# Designing a minibinder for General stress protein 26

A tyrosine on one strand of General stress protein 26, a bacterial protein, lies against two helices of the 84-residue minibinder we start from. Around it are loops, short greasy stretches and several positively charged side chains. Every structure and binding effect described here is a computational prediction rather than a laboratory measurement.

Target sequence: MAFTDSTVVGIMSIPPTPREIIERAPYGSLATYANGHPRVRPMAFVLLDDGRLWSSTYHCSGKFLELQTNPHVEICFVDDRKLHVRIEGIVSLDGGPEKKRELLERNPKVRRHFPDELDPKFVHIEVRPSRIRWKKMGFCEYESFEFES

Starting binder: QNSSSSFSSLFSDDEFDQFFMSDNVDDMIDEYEDFKSGRKSSSSKTKKQFIKRAREIIEEFGLEKIKKKFPDFDFDEFLAFLNQ

This is the structural model for those sequences.
């Protein structure tokens, strides 16, 4: 067992219901807001055990510039049962070779575009969630899970 | 192995490749439309930076491959914009 100290940020597992919805969804719709204008697009994500979401893009992409300008995002996942999850979070774009290598291991299809973690065009996208909301059925109130900041 | 727990099990390699290309090309087209609509400043610096990034996206994915997947987009007008 790893010995933890006070400098380790708490790792929180997301609840099973929203985890299942995310894992059944083909992609997440990532909302960004930059220069007074919102945008949303589908993106492929890897869900980590602690609720972080990883994706990737090219360094020349418009969303890379948008996220550098404003890292606050929301993601919506909709699964095959038409259940959804909304995830508020903050993006980090500074993942280095170790995180990039781990992303390539978790989703080998990414290697089709970034052969290795040293590719200068490879941008690692990490979403650190602050709040997850979901519904168990159609027209009902949201259930919520808050991450410590 | 839980193959149903990731989008990799829901996408073929070809589908993932098309998704990845579309993601980048759609960003480029959106930004171009912002210039056309006036939502984005037409300053020389801003426009030159976009043109550089757009050319890199075209080089990365190949113009003919992009045209095949985006048959209704006016590439003649767009390429003229890039050559300003």
């Amino acid at each position: 067992m790893a010995f933890t100290d006070s400098t380790v940020v708490g790792i929180m597992s997301i609840p099973p219901t929203p985890r299942e919805i995310i894992e059944r969804a083909p992609y997440g719709s990532l909302a960004t807001y930059a220069n007074g204008h919102p945008r949303v697009r589908p993106m492929a994500f890897v869900l980590l055990d602690d609720g972080r979401l990883w994706s990737s893009t090219y360094h020349c992409s418009g969303k890379f510039l948008e996220l550098q300008t404003n890292p606050h995002v929301e993601i919506c996942f909709v699964d095959d049962r038409k259940l959804h999850v909304r995830i508020e979070g903050i993006v980090s774009l500074d993942g280095g070779p170790e995180k990039k290598r781990e992303l390539l291991e978790r989703n080998p299809k990414v290697r089709r575009h970034f052969p290795d973690e040293l590719d200068p065009k490879f941008v690692h996208i990490e979403v650190r969630p602050s709040r997850i909301r979901w519904k168990k059925m159609g027209f009902c109130e949201y259930e919520s899970f808050e991450f410590e900041s | 192995q839980n193959s149903s727990s990731s989008f990799s099990s829901l996408f073929s390699d070809d589908e993932f490749d098309q998704f990845f290309m579309s993601d980048n090309v759609d960003d480029m087209i959106d930004e171009y439309e912002d210039f056309k609509s006036g939502r984005k400043s037409s300053s020389s610096k801003t426009k030159k930076q976009f043109i550089k990034r757009a050319r890199e996206i075209i080089e990365e994915f190949g113009l003919e491959k992009i045209k095949k997947k985006f048959p209704d987009f006016d590439f003649d007008e767009f390429l003229a914009f890039l050559n300003q």

Each design makes one or more swaps in the incumbent, the best binder so far, and is judged against it. Swaps always refer to binder residues.

## 1. R53L

If we introduce R53L, should we expect the binder to improve?

Result: No, expect a large decline. In the binder's third helix, R53 rests on target C60 and hydrogen-bonds to its backbone. Leucine lies against target H59, C60 and L65, but its side chain cannot donate a hydrogen bond. The added greasy contact appears to be a poor replacement for that polar link.

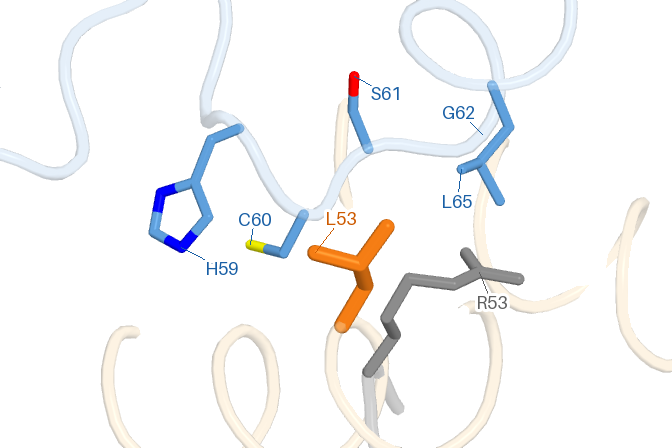
R53L beside target H59, C60 and L65, with the old side chain gray, the new one orange and target residues blue. Throughout, dashed lines are the polar contacts of just the one model drawn; some don't hold up in repeat predictions, and the text doesn't count them.

## 2. F7Y, F20Y and E31Q

How do F7Y, F20Y and E31Q together affect recognition of the target?

Result: Predicted recognition suffers. Binder Y7 keeps the contacts with target A44 and F45, and Q31 only grazes target G62, as the glutamate did. Binder Y20 gains a hydrogen bond to target S56 but loses contact with F114. A hydroxyl may be unwelcome among those aromatic rings, though the swaps cannot be judged separately.

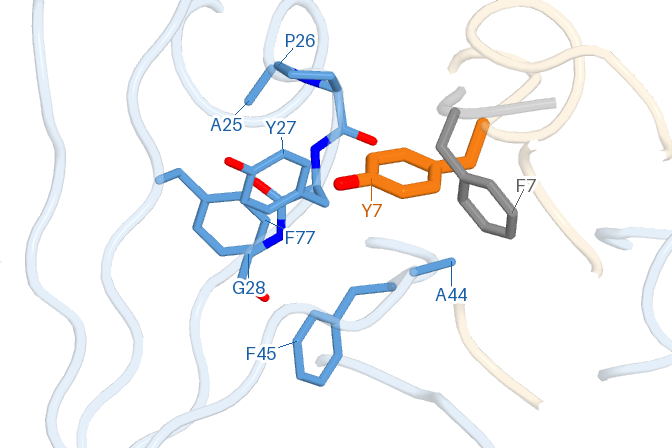
F7Y with target P26, Y27, A44 and F45.

## 3. S8E, F19Y and F61N

Does combining S8E, F19Y and F61N reduce the binder's affinity?

Result: Yes, predicted affinity falls sharply. Binder position 8 loses its hydrogen bond to target N107, position 19 leaves target M43 and A44, and position 61 no longer reaches target Y58. Binder D27 also slips from target G62 and K63. Any of these losses could contribute.

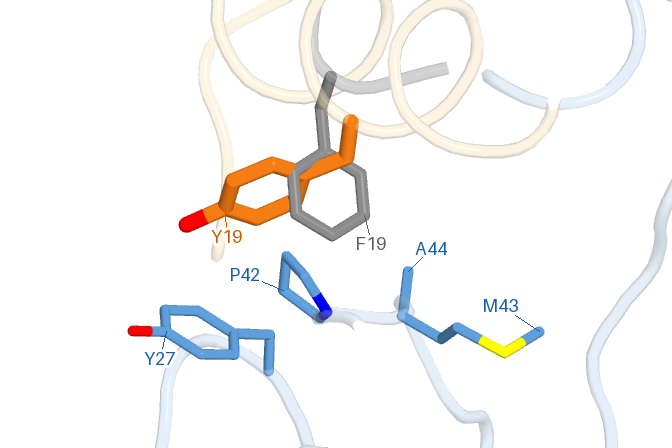
F19Y with target Y27, P42, M43 and A44.

## 4. N24H

Is N24H an upgrade over the incumbent?

Result: Yes, it is a predicted upgrade, and this design becomes the incumbent. In the binder's second helix, asparagine simply leans on target Y58. Histidine keeps that contact and adds hydrogen bonds to target T57 and the Y58 backbone. Its ring can both donate and accept hydrogen bonds, which probably suits this stretch of strand.

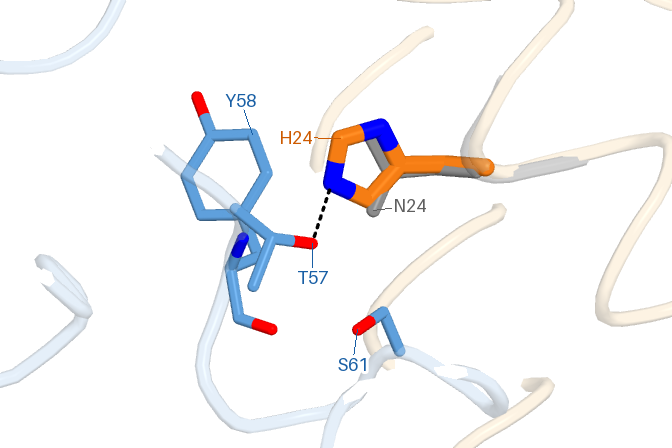
N24H with target T57, Y58 and S61.

## 5. S6R, E31D and F61S

Do S6R, E31D and F61S hurt binding?

Result: Yes, modelled binding is much worse. Binder R6 bonds to the backbone of target E23, and D31 pairs with target R39 but sits near the like-charged E66. Binder S61 loses target Y58, and H24 loses its hydrogen bonds. Weakened contact around Y58 is a plausible cause, although no swap is isolated.

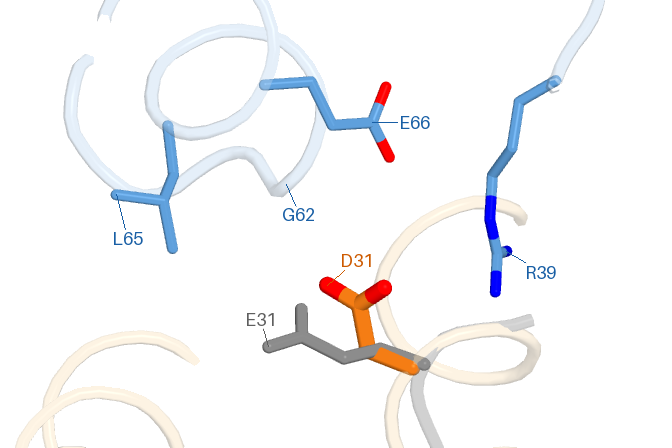
E31D with target R39, G62, L65 and E66.

## 6. S5N

Should we expect S5N to improve the binder?

Result: No, expect no meaningful change. This residue in the binder's opening loop moves from target E23 to V46 and N107, apparently trading one modest contact for a comparable one.

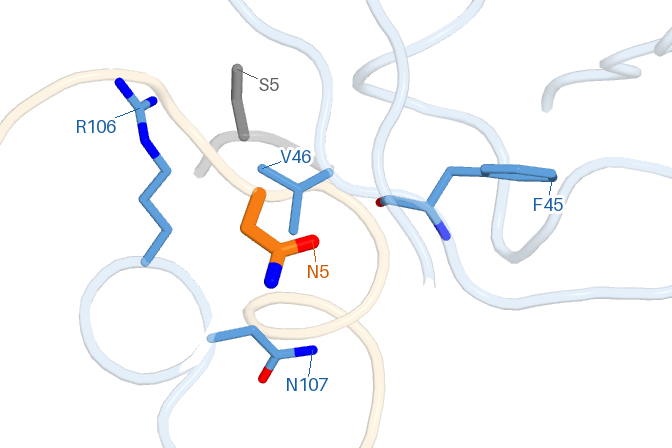
S5N near target V46 and N107, with the old binder laid onto the new pose.

## 7. S4G

What does S4G do to recognition of the target?

Result: Predicted recognition is essentially the same. The serine only brushes target R106, and glycine brushes V46, L47 and R106. Removing the side chain seems to cost little because it holds little.

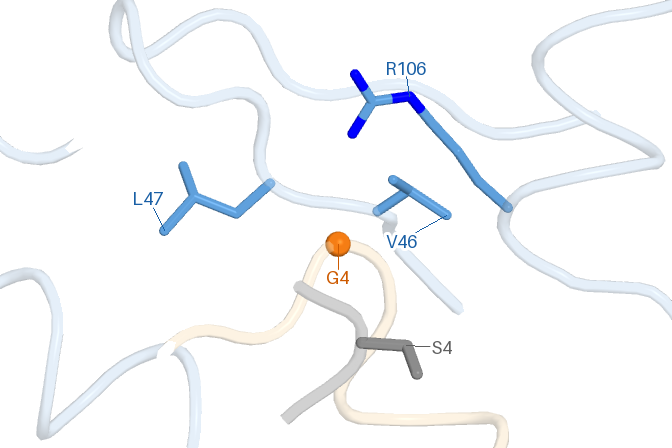
S4G near target V46, L47 and R106, with the old binder laid onto the new pose.

## 8. F19Y, D34E and E60D

Does the set F19Y, D34E and E60D reduce affinity?

Result: Yes, it reduces predicted affinity. Binder Y19 gains a hydrogen bond to the backbone of target A44 but leaves P42. Binder E34 keeps the salt bridge to target R39, while the shorter D60 keeps the one to target K121 but loses a hydrogen bond to Y58. F19Y has now appeared in two declines, which is suggestive, but it has never been tried alone.

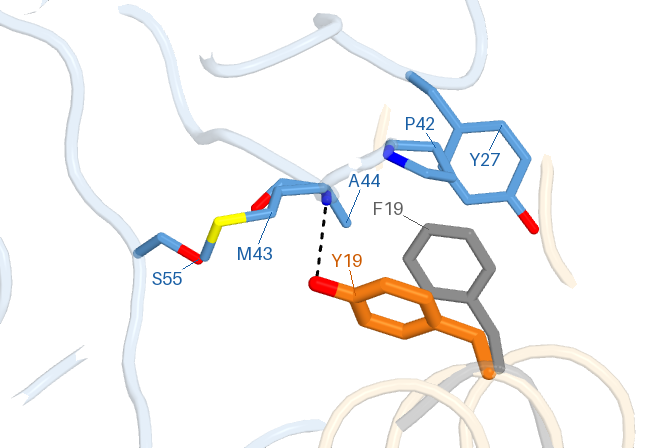
F19Y with target Y27, P42, M43, A44 and S55.

## 9. S4M, S6N and F16Q

Are S4M, S6N and F16Q together an upgrade?

Result: No, the prediction is a sideways move. Binder F16 lies against target K109, V110 and H113, whereas glutamine scarcely reaches that patch. Binder M4 grazes target E23, while N6 forms a backbone hydrogen bond with it. Such gains may offset the lost ring, or the ring may matter less than it looks.

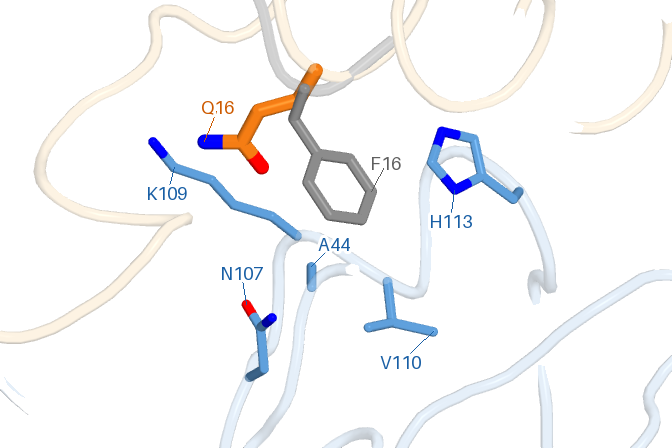
F16Q with target K109, V110 and H113.

## 10. F7A

Does F7A hurt binding?

Result: No, computed binding is essentially unchanged. The phenylalanine in the binder's first helix covers target P26, Y27, A44 and F45, while alanine only skims A25 and F45. The contacts do not explain why so large a loss is tolerated.

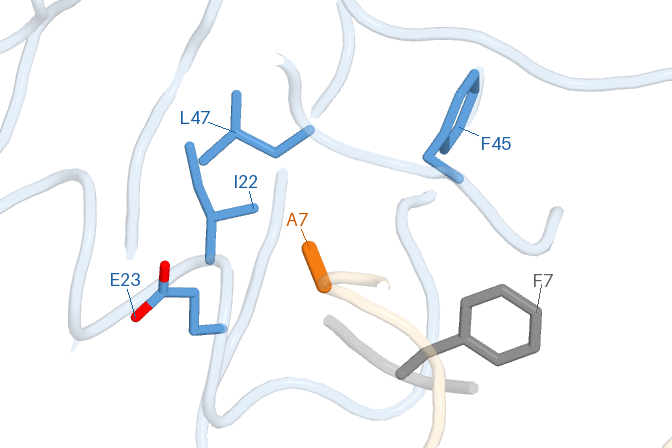
F7A near target I22, E23, F45 and L47, with the old binder laid onto the new pose.

## 11. E31R

If we introduce E31R, should we expect an improvement?

Result: No, expect a large decline. The glutamate hardly meets target G62 and L65. Arginine reaches a salt bridge with target E66 but also presses against the positively charged target R39. Binder D27 meanwhile loses its salt bridge and backbone hydrogen bond to target K63. Repulsion and that disrupted pairing probably outweigh the new bridge.

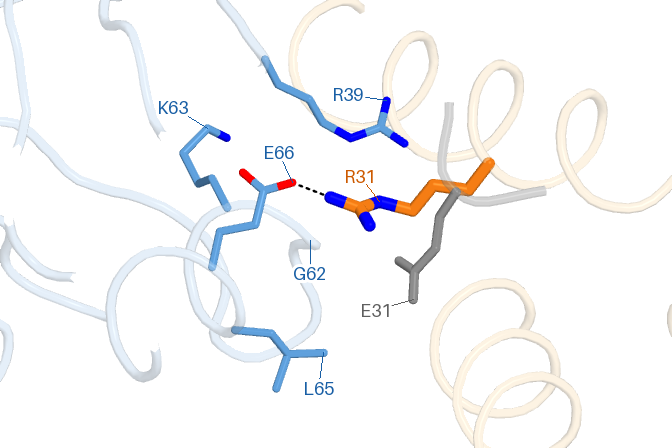
E31R with target R39, G62, K63 and E66.

## 12. I57M

How does I57M affect recognition?

Result: Recognition looks essentially the same in the prediction. Isoleucine in the binder's third helix rests on target C60, and the longer, more flexible methionine also reaches S61. That extra reach brings no evident benefit by itself.

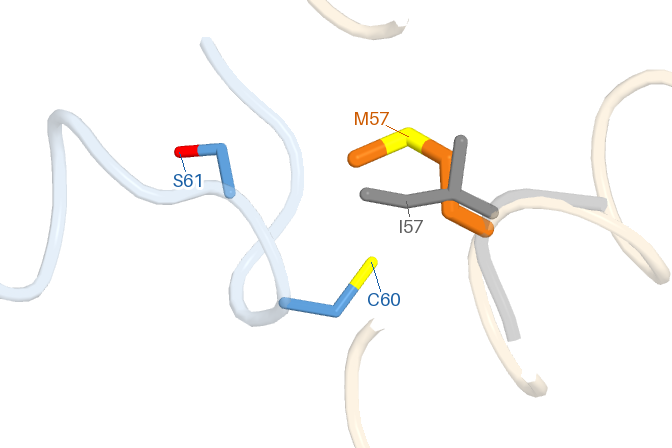
I57M with target C60 and S61.

## 13. L10Y, D27E and R39Y

Do L10Y, D27E and R39Y reduce affinity?

Result: No, predicted affinity stays about where it is. Binder Y10 extends from target P26 to R24 and A25. Binder E27 adds a hydrogen bond to the backbone of target G62, but loses the salt bridge to R41 and nears the like-charged E66. Binder Y39 hydrogen-bonds to target H37 and removes a positive charge from beside the target's own R39. Gains and losses may cancel.

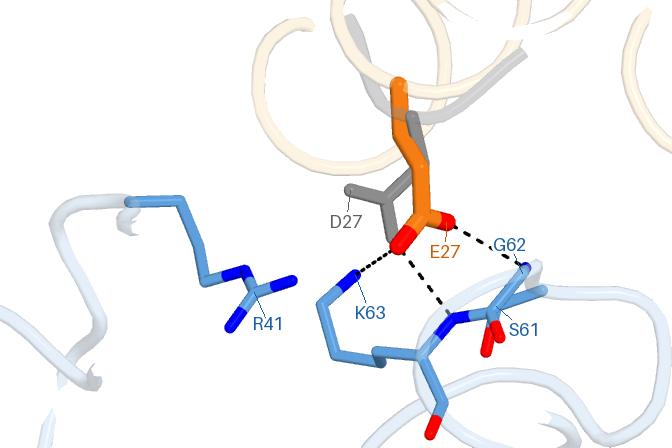
D27E with target R41, G62 and K63.

## 14. F11T

Is F11T an upgrade over the incumbent?

Result: No, it is a predicted downgrade. In the loop after the binder's first helix, threonine keeps the backbone hydrogen bond to target K109 but loses the contact with P26. Aromatic rings sit well against proline, so this loss is a likely cause. Farther away, binder D27 also loosens on target K63.

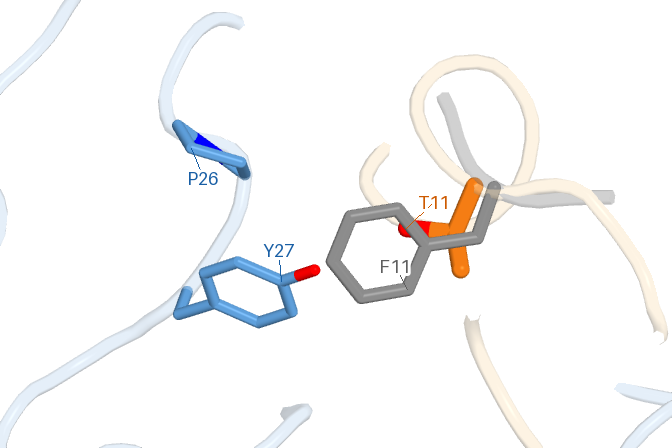
F11T with target P26 and Y27.

## 15. F61W

Does F61W hurt binding?

Result: No, modelled binding is essentially unchanged. Tryptophan lies against target Y58 just as phenylalanine does. There seems to be room for the larger ring, but it finds no new partner.

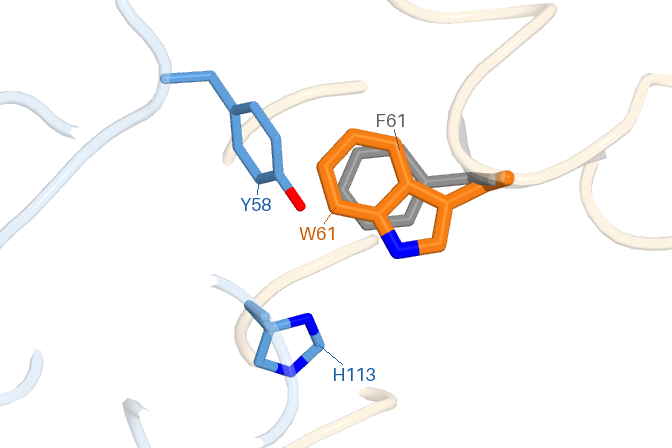
F61W with target Y58 and H113.

## 16. S9R, F16W and D27E

If we introduce S9R, F16W and D27E, should we expect the binder to improve?

Result: Yes, improvement is expected, and all three swaps enter the incumbent. Binder R9 reaches the backbone of target E23, where serine had no steady contact. Binder W16 keeps the phenylalanine's partners, adds target A44, and hydrogen-bonds to H113 and the K109 backbone. Tryptophan offers a broader surface and a ring NH that phenylalanine lacks. Binder E27 keeps its salt bridges to target R41 and K63 and adds a bond to the G62 backbone, despite nearing E66. The credit belongs to the set.

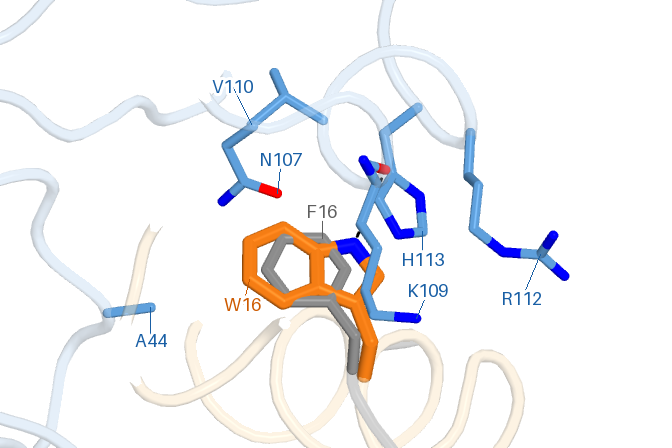
F16W with target A44, K109, V110 and H113.

## 17. S4R, R9Q and E27A

What is the effect of S4R, R9Q and E27A on recognition?

Result: Predicted recognition suffers badly. None of the new side chains keeps a steady target contact. Binder position 9 loses its bond to target E23, and position 27 loses its whole network with target R41, G62 and K63. Alanine has neither the charge nor the reach for that network, making it the leading suspect, though it is not tested alone.

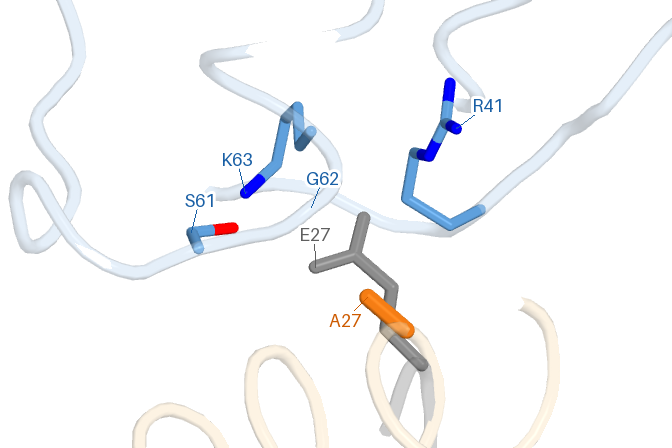
E27A with target R41, G62 and K63.

## 18. D23E, I57M and E60I

Do D23E, I57M and E60I reduce affinity?

Result: No, they raise predicted affinity, and this design becomes the incumbent. Binder E23 keeps the salt bridge to target K63 and now reaches R41. Binder M57 rests on target C60 and S61. Binder I60 gives up the salt bridge to target K121 but still lies against K121 and Y58, where a greasy side chain may fit well. Since I57M alone was neutral on an earlier incumbent, the gain may come from the other swaps or from the combination.

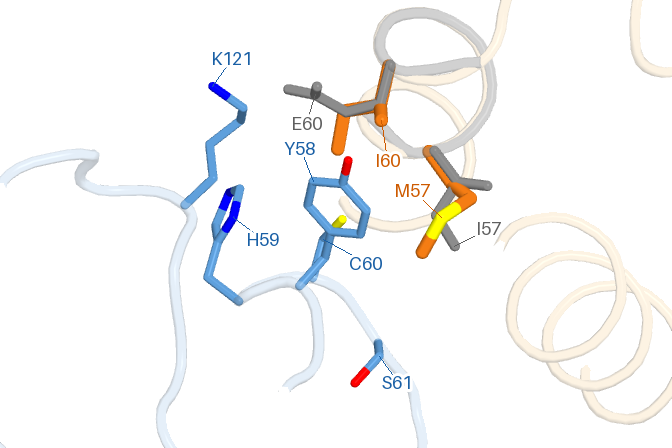
E60I and I57M with target Y58, C60, S61 and K121.

## 19. F61L

Is F61L an upgrade over the incumbent?

Result: No, it is a predicted sideways move, so the incumbent stays. Leucine keeps the contact with target Y58. Together with the tryptophan result, this suggests that hydrophobic bulk is enough here. Asparagine and serine both lost the contact, in designs that carried other swaps too.

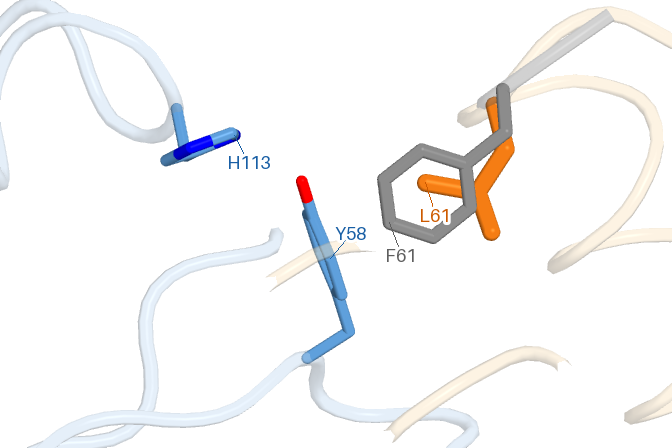
F61L with target Y58 and H113.

## The best design

Design 18 is the best overall, carrying S9R, F16W, D23E, N24H, D27E, I57M and E60I. It is predicted to bind far better than the starting design, and its modelled interface is a confident one.

Final binder: QNSSSSFSRLFSDDEWDQFFMSEHVDEMIDEYEDFKSGRKSSSSKTKKQFIKRAREMIEIFGLEKIKKKFPDFDFDEFLAFLNQ

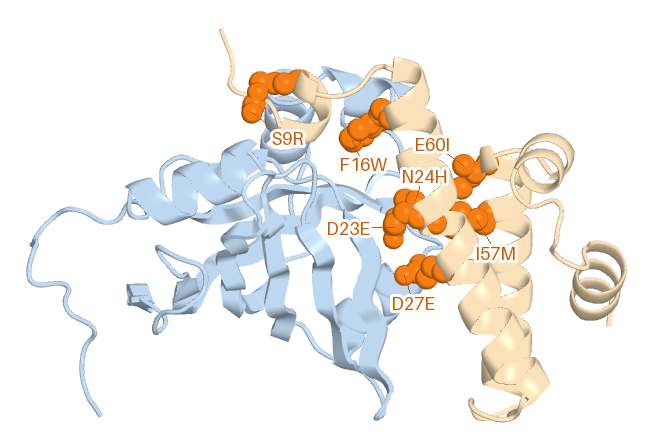
The final complex, with the target pale blue, the binder pale orange and side chains that differ from the start shown as orange spheres.

## What this target wants

Around target Y58, the predictions favor histidine at binder position 24, the only swap to improve the design alone, with a sizeable hydrophobic residue at 61. The best design surrounds the same tyrosine with binder F20 and I60. Nearby, binder R53 is favored over leucine, probably for its bond to the backbone of target C60.

Along the target's positive patch of R39, R41 and K63, the predictions favor acidic side chains, supplied by binder E23, E27, D30 and D34. Binder D13 and D17 similarly pair with target R112. Aromatic residues cover much of the remaining site, with binder F11 on target P26, F19 on Y27, P42 and M43, and W16 on K109, V110 and H113. Binder R9 adds a bond to the backbone of target E23, although its benefit and that of W16 are seen only in combination. Binder positions 4, 5, 7 and 57 tolerate the single swaps tried.

The predictions most clearly disfavor leucine at binder position 53, arginine at 31 and threonine at 11. With less certainty, because other swaps accompany them, they also disfavor alanine at 27, small polar residues at 61, and tyrosine at 19 or 20.